# Substitutions in an antibody Fv modelled against UPF0235 protein UW94_C0013G0018

The target is UPF0235 protein UW94_C0013G0018 from the Parcubacteria group.

Target sequence: MKIIVHVKPRSSQAKVEQISDEEYKVWVRAVPEKGRANEEMQQLLADYFQIKRSAVRLVIGKTAREKLVEIIGK

Starting Fv, numbered sequentially along each chain: VH: EVQLVQSGAEVKKPGESLKISCKGSGYTFTSYILAWVRQMPGKGLEWMGMIYPPDSFTRYSPSFQGQVTISADKSITTAYLQWSSLKASDTAMYYCARYGDDEVDTIAYWGQGTLVTVSS VL: DIVMTQTPLSSPVTLGQPASISCRSSQSLVYDGYFNQLSWLQQRPGQPPRLLIYKASNRFSGVPDRFSGSGAGTDFTLKISRVEAEDVGVYYCMQDDVFPHTFGGGTKVEIK

Here is the predicted structure of the unmutated complex.
Amino acid sequence: MKIIVHVKPRSSQAKVEQISDEEYKVWVRAVPEKGRANEEMQQLLADYFQIKRSAVRLVIGKTAREKLVEIIGK
Amino acid sequence: EVQLVQSGAEVKKPGESLKISCKGSGYTFTSYILAWVRQMPGKGLEWMGMIYPPDSFTRYSPSFQGQVTISADKSITTAYLQWSSLKASDTAMYYCARYGDDEVDTIAYWGQGTLVTVSS
Amino acid sequence: DIVMTQTPLSSPVTLGQPASISCRSSQSLVYDGYFNQLSWLQQRPGQPPRLLIYKASNRFSGVPDRFSGSGAGTDFTLKISRVEAEDVGVYYCMQDDVFPHTFGGGTKVEIK
């Protein structure tokens, strides 16, 4: 399954919200360190979809706010 | 080397359908996102949308949603842009473009372009 | 949509002199505290665009070192340290931080 994820870093909340069939918003608390926002995003999506973090794969936008993400096994 | 080879120039009339192609070579076609970009005569660049070839996941710019169809045939490493009914305002140069790897993470390679002329 | 505004529209330069092109985004392009999702493209007359600079300041493979990018957040600059005849063309900035990805309006560099 492919989704577009909009990441909101430095949030007071850590949550996932579905906006549409293919679009999600993910708020992360991540500090400004290399890759931490992406790691938190992957964990929050894994918890949301009840899968392993390794099953949440970035396809494009590793350094971008909006990303194409693959949810493996869904 | 990465190459994107597009189909030849087209001269069409309003109301006709058209499907133009972009054949990728020199890389694993199913590993990279491909985009279409419009350039109207004398104007700048406009991102039309993208496709992820393995499953044909597409994302369109709102300006082009419902106006064109982006598709791919991974068995022949080819992406397509198509119109069901052309308008004179569709006269433009159309580029296919491939995104780079995770390091580059932006459009990195461009086709030669396909000129589409729509006139009565 | 993120609006990308380039200045100047046209930049006539003398051969061997520097050129500087500005790009401003309608919102910050910084993600995760240190990346700027801004690229610079060159389109020579009659040719497709080609990538020059990615992530605001990294030269793409095969791009001469007279091209350099700088800036962060909303304000970005492309510099050509010594303009050569083959540098004539239109230069575009592009953001790929959010969808749809968008381009600046272009800056024409020409020899005077």
């Amino acid at each position: 399954m492919k989704i577009i994820v909009h990441v909101k870093p430095r949030s007071s909340q850590a949550k996932v919200e579905q906006i549409s069939d293919e679009e999600y918003k993910v708020w992360v608390r991540a500090v400004p360190e290399k890759g931490r926002a992406n790691e938190e995003m992957q964990q929050l999506l894994a918890d949301y979809f009840q899968i392993k973090r390794s099953a949440v794969r970035l396809v494009i936008g590793k350094t971008a706010r909006e990303k194409l993400v693959e949810i493996i096994g869904k | 080397e990465v190459q994107l080879v597009q189909s030849g120039a087209e001269v069409k009339k309003p109301g006709e359908s058209l499907k133009i192609s972009c054949k990728g070579s020199g890389y694993t076609f199913t590993s990279y996102i491909l985009a279409w970009v419009r350039q109207m005569p004398g104007k700048g660049l406009e991102w039309m949308g993208m496709i992820y070839p393995p499953d044909s996941f597409t994302r369109y710019s709102p300006s082009f949603q419902g106006q064109v169809t982006i598709s791919a045939d991974k068995s022949i490493t080819t992406a397509y842009l198509q119109w069901s009914s052309l308008k004179a305002s569709d006269t433009a140069m159309y580029y296919c473009a491939r995104y780079g790897d995770d390091e580059v993470d932006t459009i990195a390679y461009w086709g030669q372009g396909t000129l589409v002329t729509v006139s009565s | 949509d993120i609006v990308m505004t380039q200045t100047p529209l046209s930049s006539p330069v003398t051969l061997g002199q520097p050129a500087s092109i500005s790009c401003r985004s309608s919102q910050s392009l910084v993600y995760d505290g240190y990346f700027n999702q801004l690229s610079w493209l060159q389109q020579r007359p009659g040719q497709p665009p080609r990538l020059l600079i990615y992530k605001a300041s990294n030269r793409f493979s095969g791009v001469p070192d007279r091209f350099s990018g700088s800036g962060a957040g909303t304000d970005f600059t492309l510099k050509i340290s010594r303009v050569e005849a083959e540098d004539v063309g239109v230069y575009y900035c592009m953001q790929d931080d959010v969808f749809p990805h968008t381009f600046g309006g272009g800056t024409k560099v020409e020899i005077k």

All structures and binding changes are computed predictions for each variant, not measurements.

## 1. Heavy-chain Y52V

Heavy-chain Y52V is predicted to be highly unfavorable for binding. The tyrosine in CDR-H2 lies against target Lys2 and Val59 and hydrogen-bonds to Arg57. The variant cannot be placed reliably, but valine probably lacks the reach for these contacts and has no hydroxyl. The starting Fv remains the parent sequence, which is replaced only when a design improves on it.

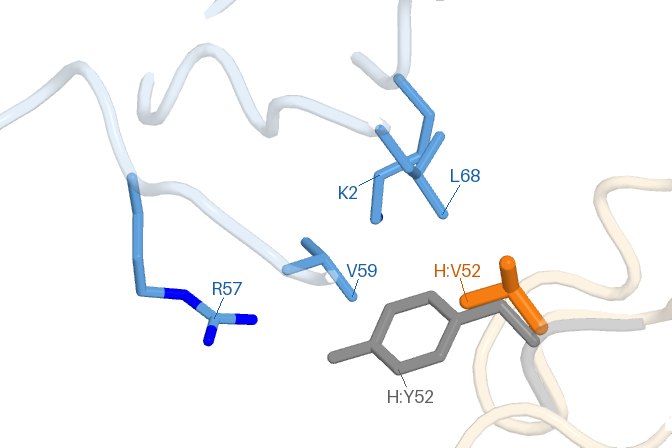
Heavy-chain Y52V overlaid on the parent pose, with the old side chain gray, the new one orange and target Lys2, Arg57 and Val59 blue. Dashes in these pictures mark polar contacts in a single prediction; the text goes by what most predictions agree on, which may be fewer bonds.

## 2. Heavy-chain F57Q/D105Q, light-chain Y31E

If heavy-chain F57Q/D105Q and light-chain Y31E are made, predicted binding is much poorer. In the parent, heavy-chain Phe57 covers target Ile4 and Leu68, heavy-chain Asp105 hydrogen-bonds to the target Gly61–Thr63 backbone, and light-chain Tyr31 meets target Val7 and Thr63–Arg65. No dependable complex emerges; replacing both rings with polar groups may cost nonpolar packing.

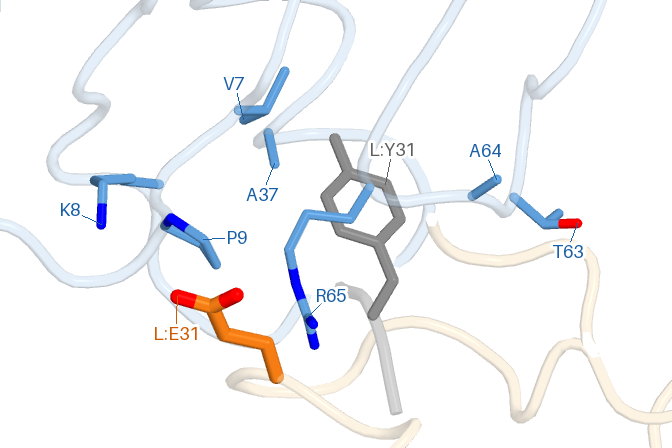
Light-chain Y31E overlaid on the parent pose, near target Val7, Thr63 and Arg65.

## 3. Heavy-chain D102E, light-chain Y31T/K55D

One would expect heavy-chain D102E with light-chain Y31T/K55D to bind more weakly than the parent sequence. Besides the light-chain Tyr31 ring, this design replaces heavy-chain Asp102, beside target Lys62, and light-chain Lys55, beside target Thr63. Its binding geometry is uncertain, and the effects of a longer acid, a missing ring and a reversed charge cannot be separated.

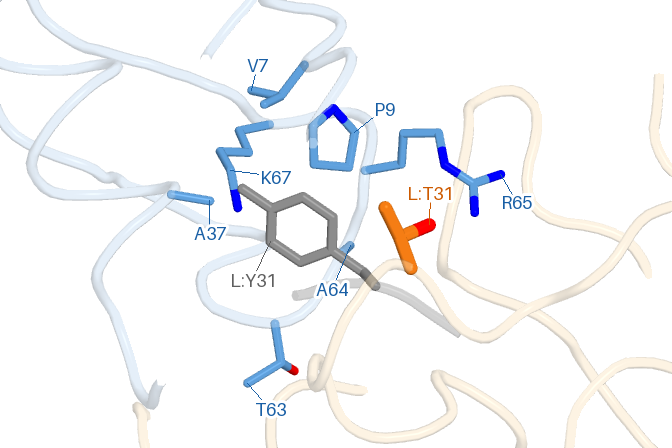
Light-chain Y31T overlaid on the parent pose, near target Val7, Arg65 and Lys67.

## 4. Light-chain V98I

If light-chain V98I is introduced, binding is predicted to stay about the same. Valine in CDR-L3 touches target Arg65 and Glu66, and isoleucine only Glu66. The backbone-to-backbone hydrogen bond between light-chain Asp97 and target Arg65 also disappears. The extra carbon seems tolerated without benefit and is not retained.

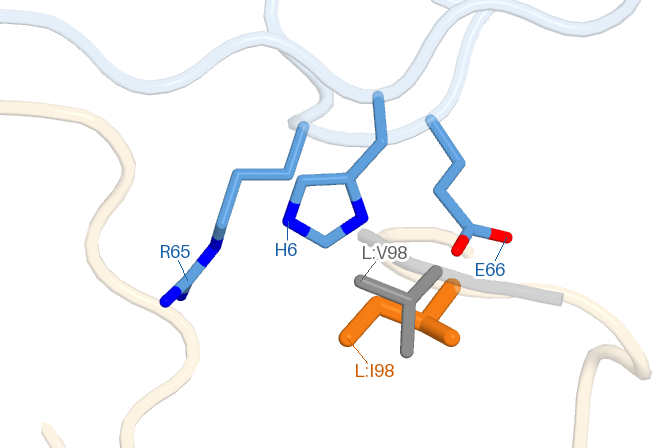
Light-chain V98I with target His6, Arg65 and Glu66.

## 5. Light-chain Y31L

Light-chain Y31L versus the parent sequence is equivalent in predicted binding. Leucine in CDR-L1 contacts target Pro9 and Arg65, giving up tyrosine's broader packing and its hydrogen bonds to target Asn38 and Lys67. A new salt bridge between light-chain Asp32 and target Arg10 may compensate. Tyrosine is kept, although its hydrogen bonds appear dispensable.

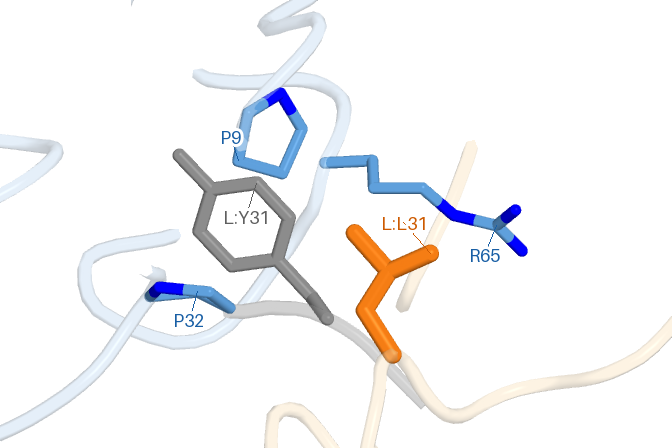
Light-chain Y31L with target Pro9, Pro32 and Arg65, the parent overlaid on the new pose.

## 6. Heavy-chain I33V

Heavy-chain I33V is predicted to be highly favorable for binding. Isoleucine in CDR-H1 contacts target Val59 and Ile60. Valine keeps only Ile60, which now also meets heavy-chain Met50 and light-chain Phe99. The smaller side chain plausibly lets both chains close around this hydrophobic target residue. This design becomes the parent sequence.

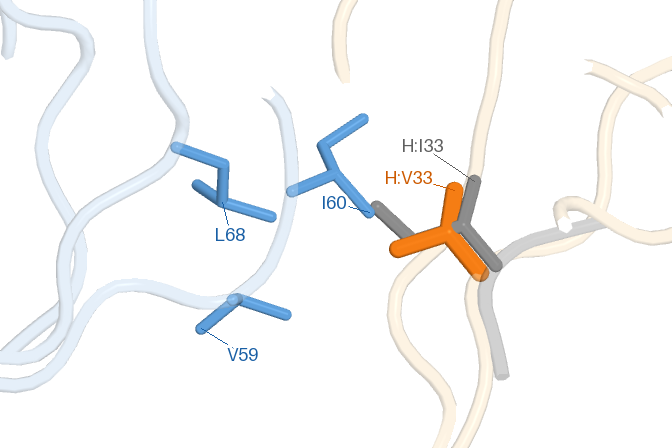
Heavy-chain I33V with target Val59, Ile60 and Leu68.

## 7. Heavy-chain Y52R/D102S, light-chain V30Y

If heavy-chain Y52R/D102S and light-chain V30Y are made, binding is expected to be far poorer. The parent sets heavy-chain Tyr52 against target Lys2 and Arg57, and heavy-chain Asp102 against target Lys62, while the light-chain Val30 backbone bonds to target Arg65. The variant has no trustworthy placement, but adding positive charge and removing an acid may suit this basic surface badly.

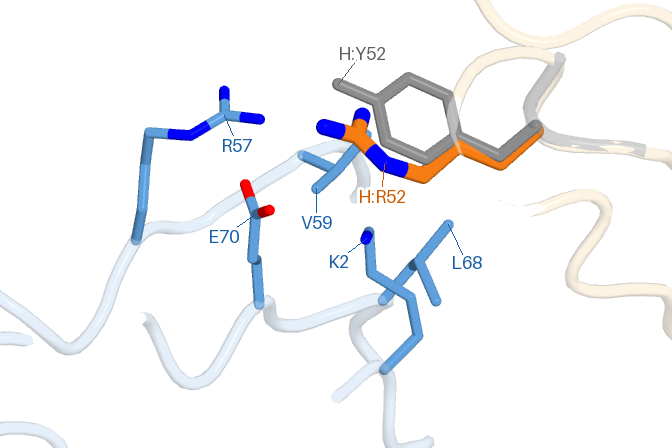
Heavy-chain Y52R overlaid on the parent pose, near target Lys2, Arg57 and Leu68.

## 8. Heavy-chain D105Q, light-chain D97Y/F99K

One would expect heavy-chain D105Q with light-chain D97Y/F99K to bind much more weakly than the parent sequence. Heavy-chain Gln105 loses the hydrogen bond to the target Thr63 backbone. Light-chain Tyr97 preserves main-chain pairing but forfeits the salt bridge to target Arg65. Light-chain Lys99 gains a salt bridge to target Glu66 while leaving Ile4 and Ile60. The new ion pair apparently cannot offset the combined losses.

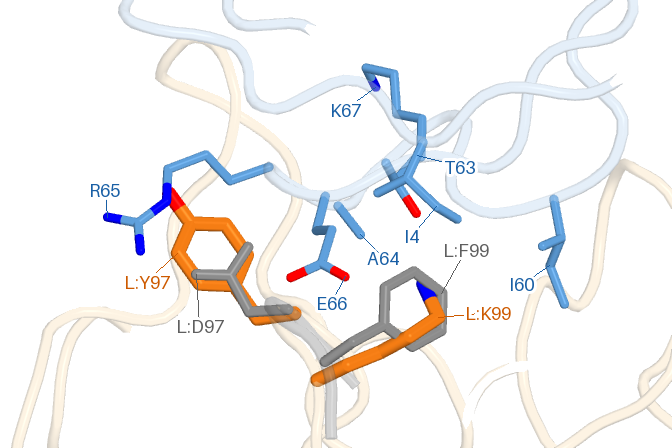
Light-chain D97Y/F99K with target Ile4, Ile60, Arg65 and Glu66.

## 9. Heavy-chain F57M, light-chain D32M

If heavy-chain F57M and light-chain D32M are introduced, binding is predicted to weaken. Heavy-chain Met57 still reaches target Lys2, Ile4 and Leu68, exchanging Glu22 for Ile3. Light-chain Met32 trades a hydrogen bond to the target Gly35 backbone for contact with Pro9, Pro32 and Ala37. Flexible methionines may cost more to order than their packing repays.

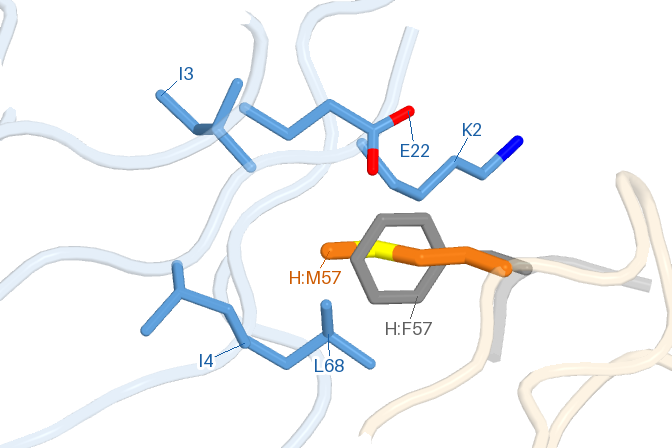
Heavy-chain F57M with target Lys2, Ile4 and Leu68.

## 10. Heavy-chain F57W, light-chain F35I

Heavy-chain F57W with light-chain F35I gives stronger predicted binding than the parent sequence. Tryptophan preserves packing against target Lys2, Ile4, Glu22 and Leu68 and adds a hydrogen bond to Glu22. Light-chain Ile35 touches target Thr63, as phenylalanine does. The added bond is a plausible contributor, though neither substitution is tested alone. Both are carried forward.

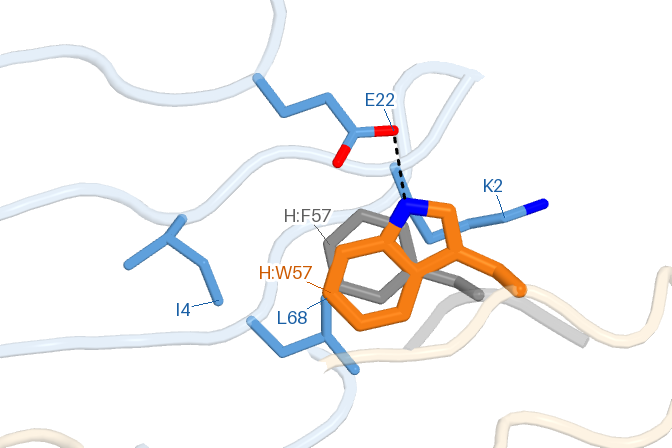
Heavy-chain F57W with target Lys2, Ile4, Glu22 and Leu68.

## 11. Heavy-chain Y52A/D102R/D105Y

Heavy-chain Y52A/D102R/D105Y is computed to be highly unfavorable for binding. Alanine keeps target Lys2 but loses Val59 and Arg57. Arginine makes no stable contact, perhaps repelled by target Lys62. The new tyrosine rests on target Ile60 and Lys62 without aspartate's hydrogen bonds to the Gly61–Thr63 backbone, suggesting that bulk replaces this carboxylate poorly.

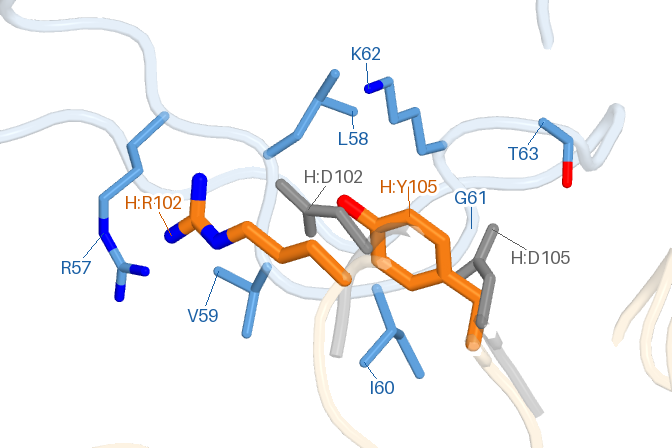
Heavy-chain D102R/D105Y with target Ile60 through Thr63.

## 12. Heavy-chain Y52T/D55T/R59Q

If heavy-chain Y52T/D55T/R59Q is made, predicted binding is far poorer. Heavy-chain Thr52 reaches neither target Val59 nor Arg57. Heavy-chain Thr55 reduces the salt bridge with target Lys2 to a hydrogen bond, and heavy-chain Gln59 only grazes target Glu23, arginine's salt-bridge partner. CDR-H2 thus seems to lose both packing and charge complementarity.

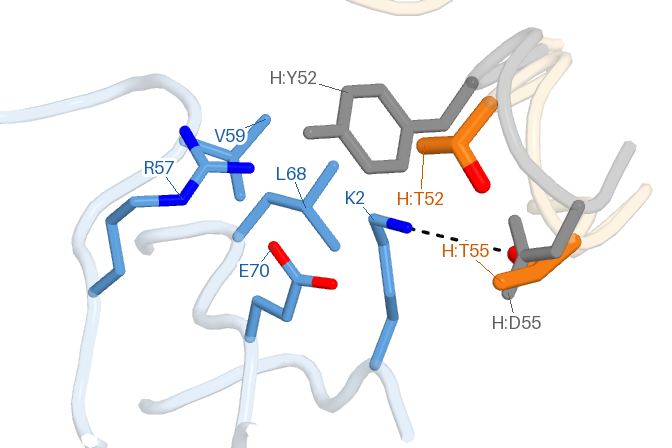
Heavy-chain Y52T/D55T with target Lys2, Arg57 and Val59.

## 13. Light-chain Y31S/D32T

One would expect light-chain Y31S/D32T to bind more weakly than the parent sequence. Tyrosine here covers target Val7, Pro9, Pro32 and Arg65, whereas serine scarcely reaches Arg65, and light-chain Val30 loses its backbone hydrogen bond to that residue. Light-chain position 32 makes little contact before or after, so the missing ring is the likelier, though unproven, cause.

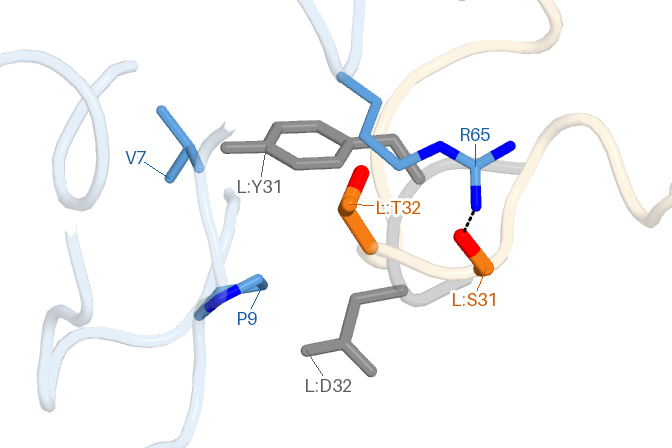
Light-chain Y31S/D32T with target Val7, Pro9 and Arg65, the parent overlaid on the new pose.

## 14. Heavy-chain R59N/D105H, light-chain Y31W

If heavy-chain R59N/D105H and light-chain Y31W are introduced, modelled binding weakens. Asparagine loses the salt bridge to target Glu23, and histidine bonds only to Gly61 of the target Gly61–Thr63 backbone. Tryptophan packs broadly, but heavy-chain Val33 and Met50 and light-chain Phe99 all lose target Ile60. These losses probably outweigh anything the larger ring offers.

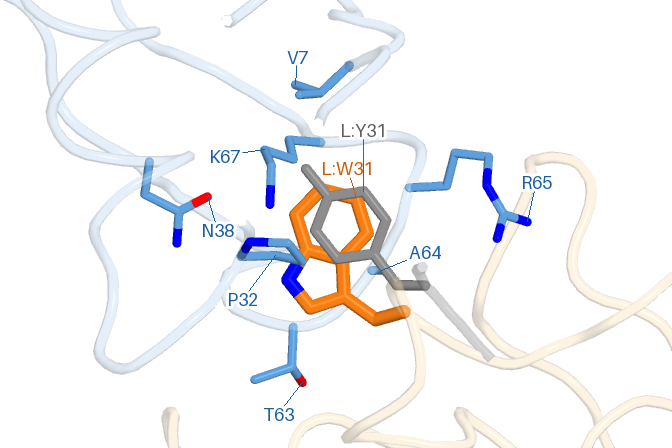
Light-chain Y31W with target Val7, Pro32 and Arg65.

## 15. Heavy-chain Y52R, light-chain Y34M/F99K

Heavy-chain Y52R with light-chain Y34M/F99K gives far weaker predicted binding than the parent sequence. In the parent, light-chain Tyr34 touches target Glu33, and light-chain Phe99 meets target Ile4 and Ile60. The variant's orientation is unresolved, but arginine may be repelled by target Lys2 and Arg57, and lysine may fit the hydrophobic patch poorly.

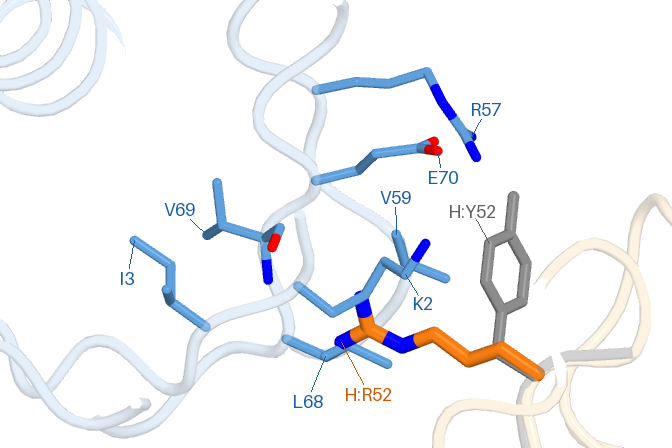
Heavy-chain Y52R overlaid on the parent pose, near target Lys2, Arg57 and Val59.

## 16. Light-chain V30L/I35F/D96S

Light-chain V30L/I35F/D96S is predicted to be favorable for binding. Leucine keeps the backbone hydrogen bond to target Arg65, the restored phenylalanine contacts target Lys34 as well as Thr63, and serine, like aspartate, only brushes target Ala64. Light-chain Tyr31 regains its bond to target Asn38, and light-chain Tyr34 meets target Lys34. CDR-L1 may sit better, though no single substitution can be credited. All are carried forward.

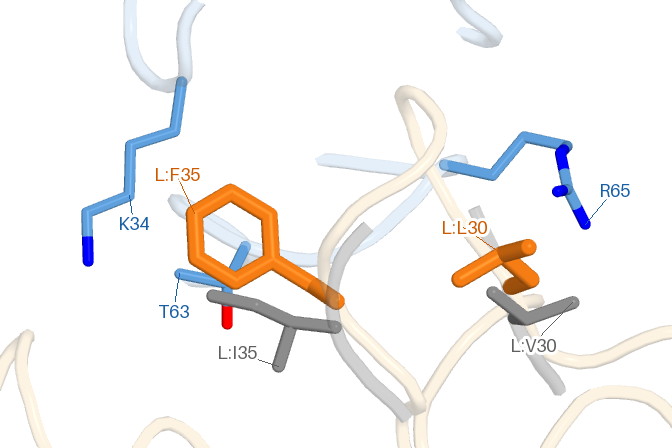
Light-chain V30L/I35F with target Lys34, Thr63 and Arg65.

## 17. Heavy-chain M50E, light-chain Y31F/V98T

If heavy-chain M50E and light-chain Y31F/V98T are made, binding is expected to be much poorer. No reliable complex is obtained. Judging from the parent, glutamate would put a charge against target Ile60, phenylalanine would lack a hydroxyl for target Asn38, and threonine would add polarity beside target Arg65 and Glu66. Since light-chain Y31L is tolerated, charge burial seems a likelier cause than hydroxyl loss.

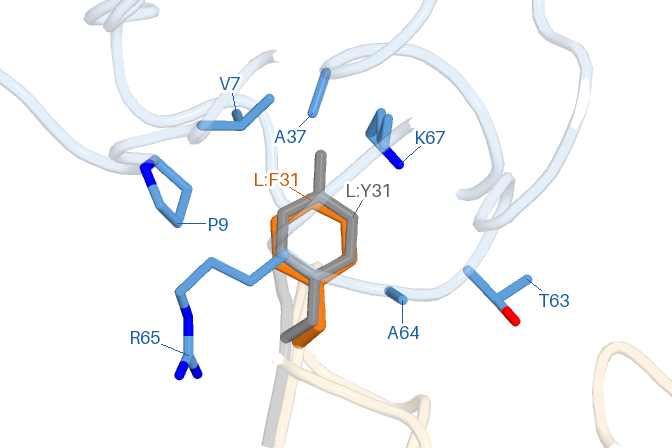
Light-chain Y31F with target Val7, Pro9, Arg65 and Lys67.

## Final sequence and interface preferences

Design 16 ranks best, with far better predicted binding than the starting Fv. It carries heavy-chain I33V/F57W and light-chain V30L/D96S.

Final sequence: VH: EVQLVQSGAEVKKPGESLKISCKGSGYTFTSYVLAWVRQMPGKGLEWMGMIYPPDSWTRYSPSFQGQVTISADKSITTAYLQWSSLKASDTAMYYCARYGDDEVDTIAYWGQGTLVTVSS VL: DIVMTQTPLSSPVTLGQPASISCRSSQSLLYDGYFNQLSWLQQRPGQPPRLLIYKASNRFSGVPDRFSGSGAGTDFTLKISRVEAEDVGVYYCMQSDVFPHTFGGGTKVEIK

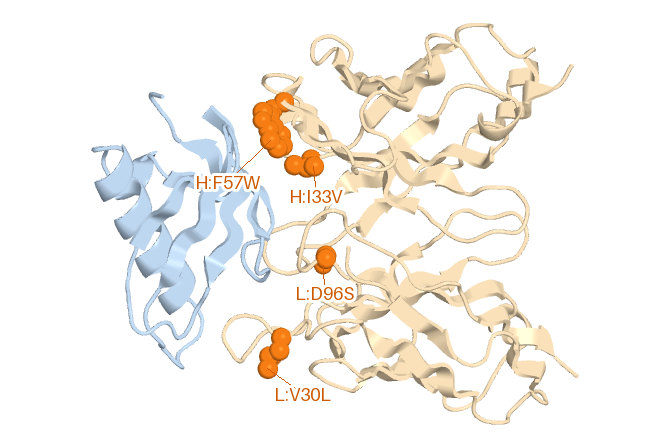
The final complex, with the target pale blue, the binder pale orange and side chains that differ from the start as orange spheres.

The predictions favor a close hydrophobic fit around target Ile60, made by a small heavy-chain Val33 with heavy-chain Met50 and Tyr99 and light-chain Phe99. Across the target strands, they favor aromatics able to hydrogen-bond, heavy-chain Tyr52 and Trp57. Light-chain position 31 appears to need a sizeable packing group, with tyrosine and leucine comparable.

The favored designs also match the target's charges: heavy-chain Asp55, Arg59 and Asp102 pair with target Lys2, Glu23 and Lys62, respectively, and light-chain Asp97 with target Arg65. Heavy-chain Asp105 holds the target Gly61–Thr63 backbone. Apart from heavy-chain positions 33 and 52 and light-chain position 31, these preferences rest on combined substitutions or modelled contacts alone. The predictions argue against small or cationic residues at heavy-chain position 52, charges beside target Ile60, and removal of the carboxylates that engage the target Gly61–Arg65 loop.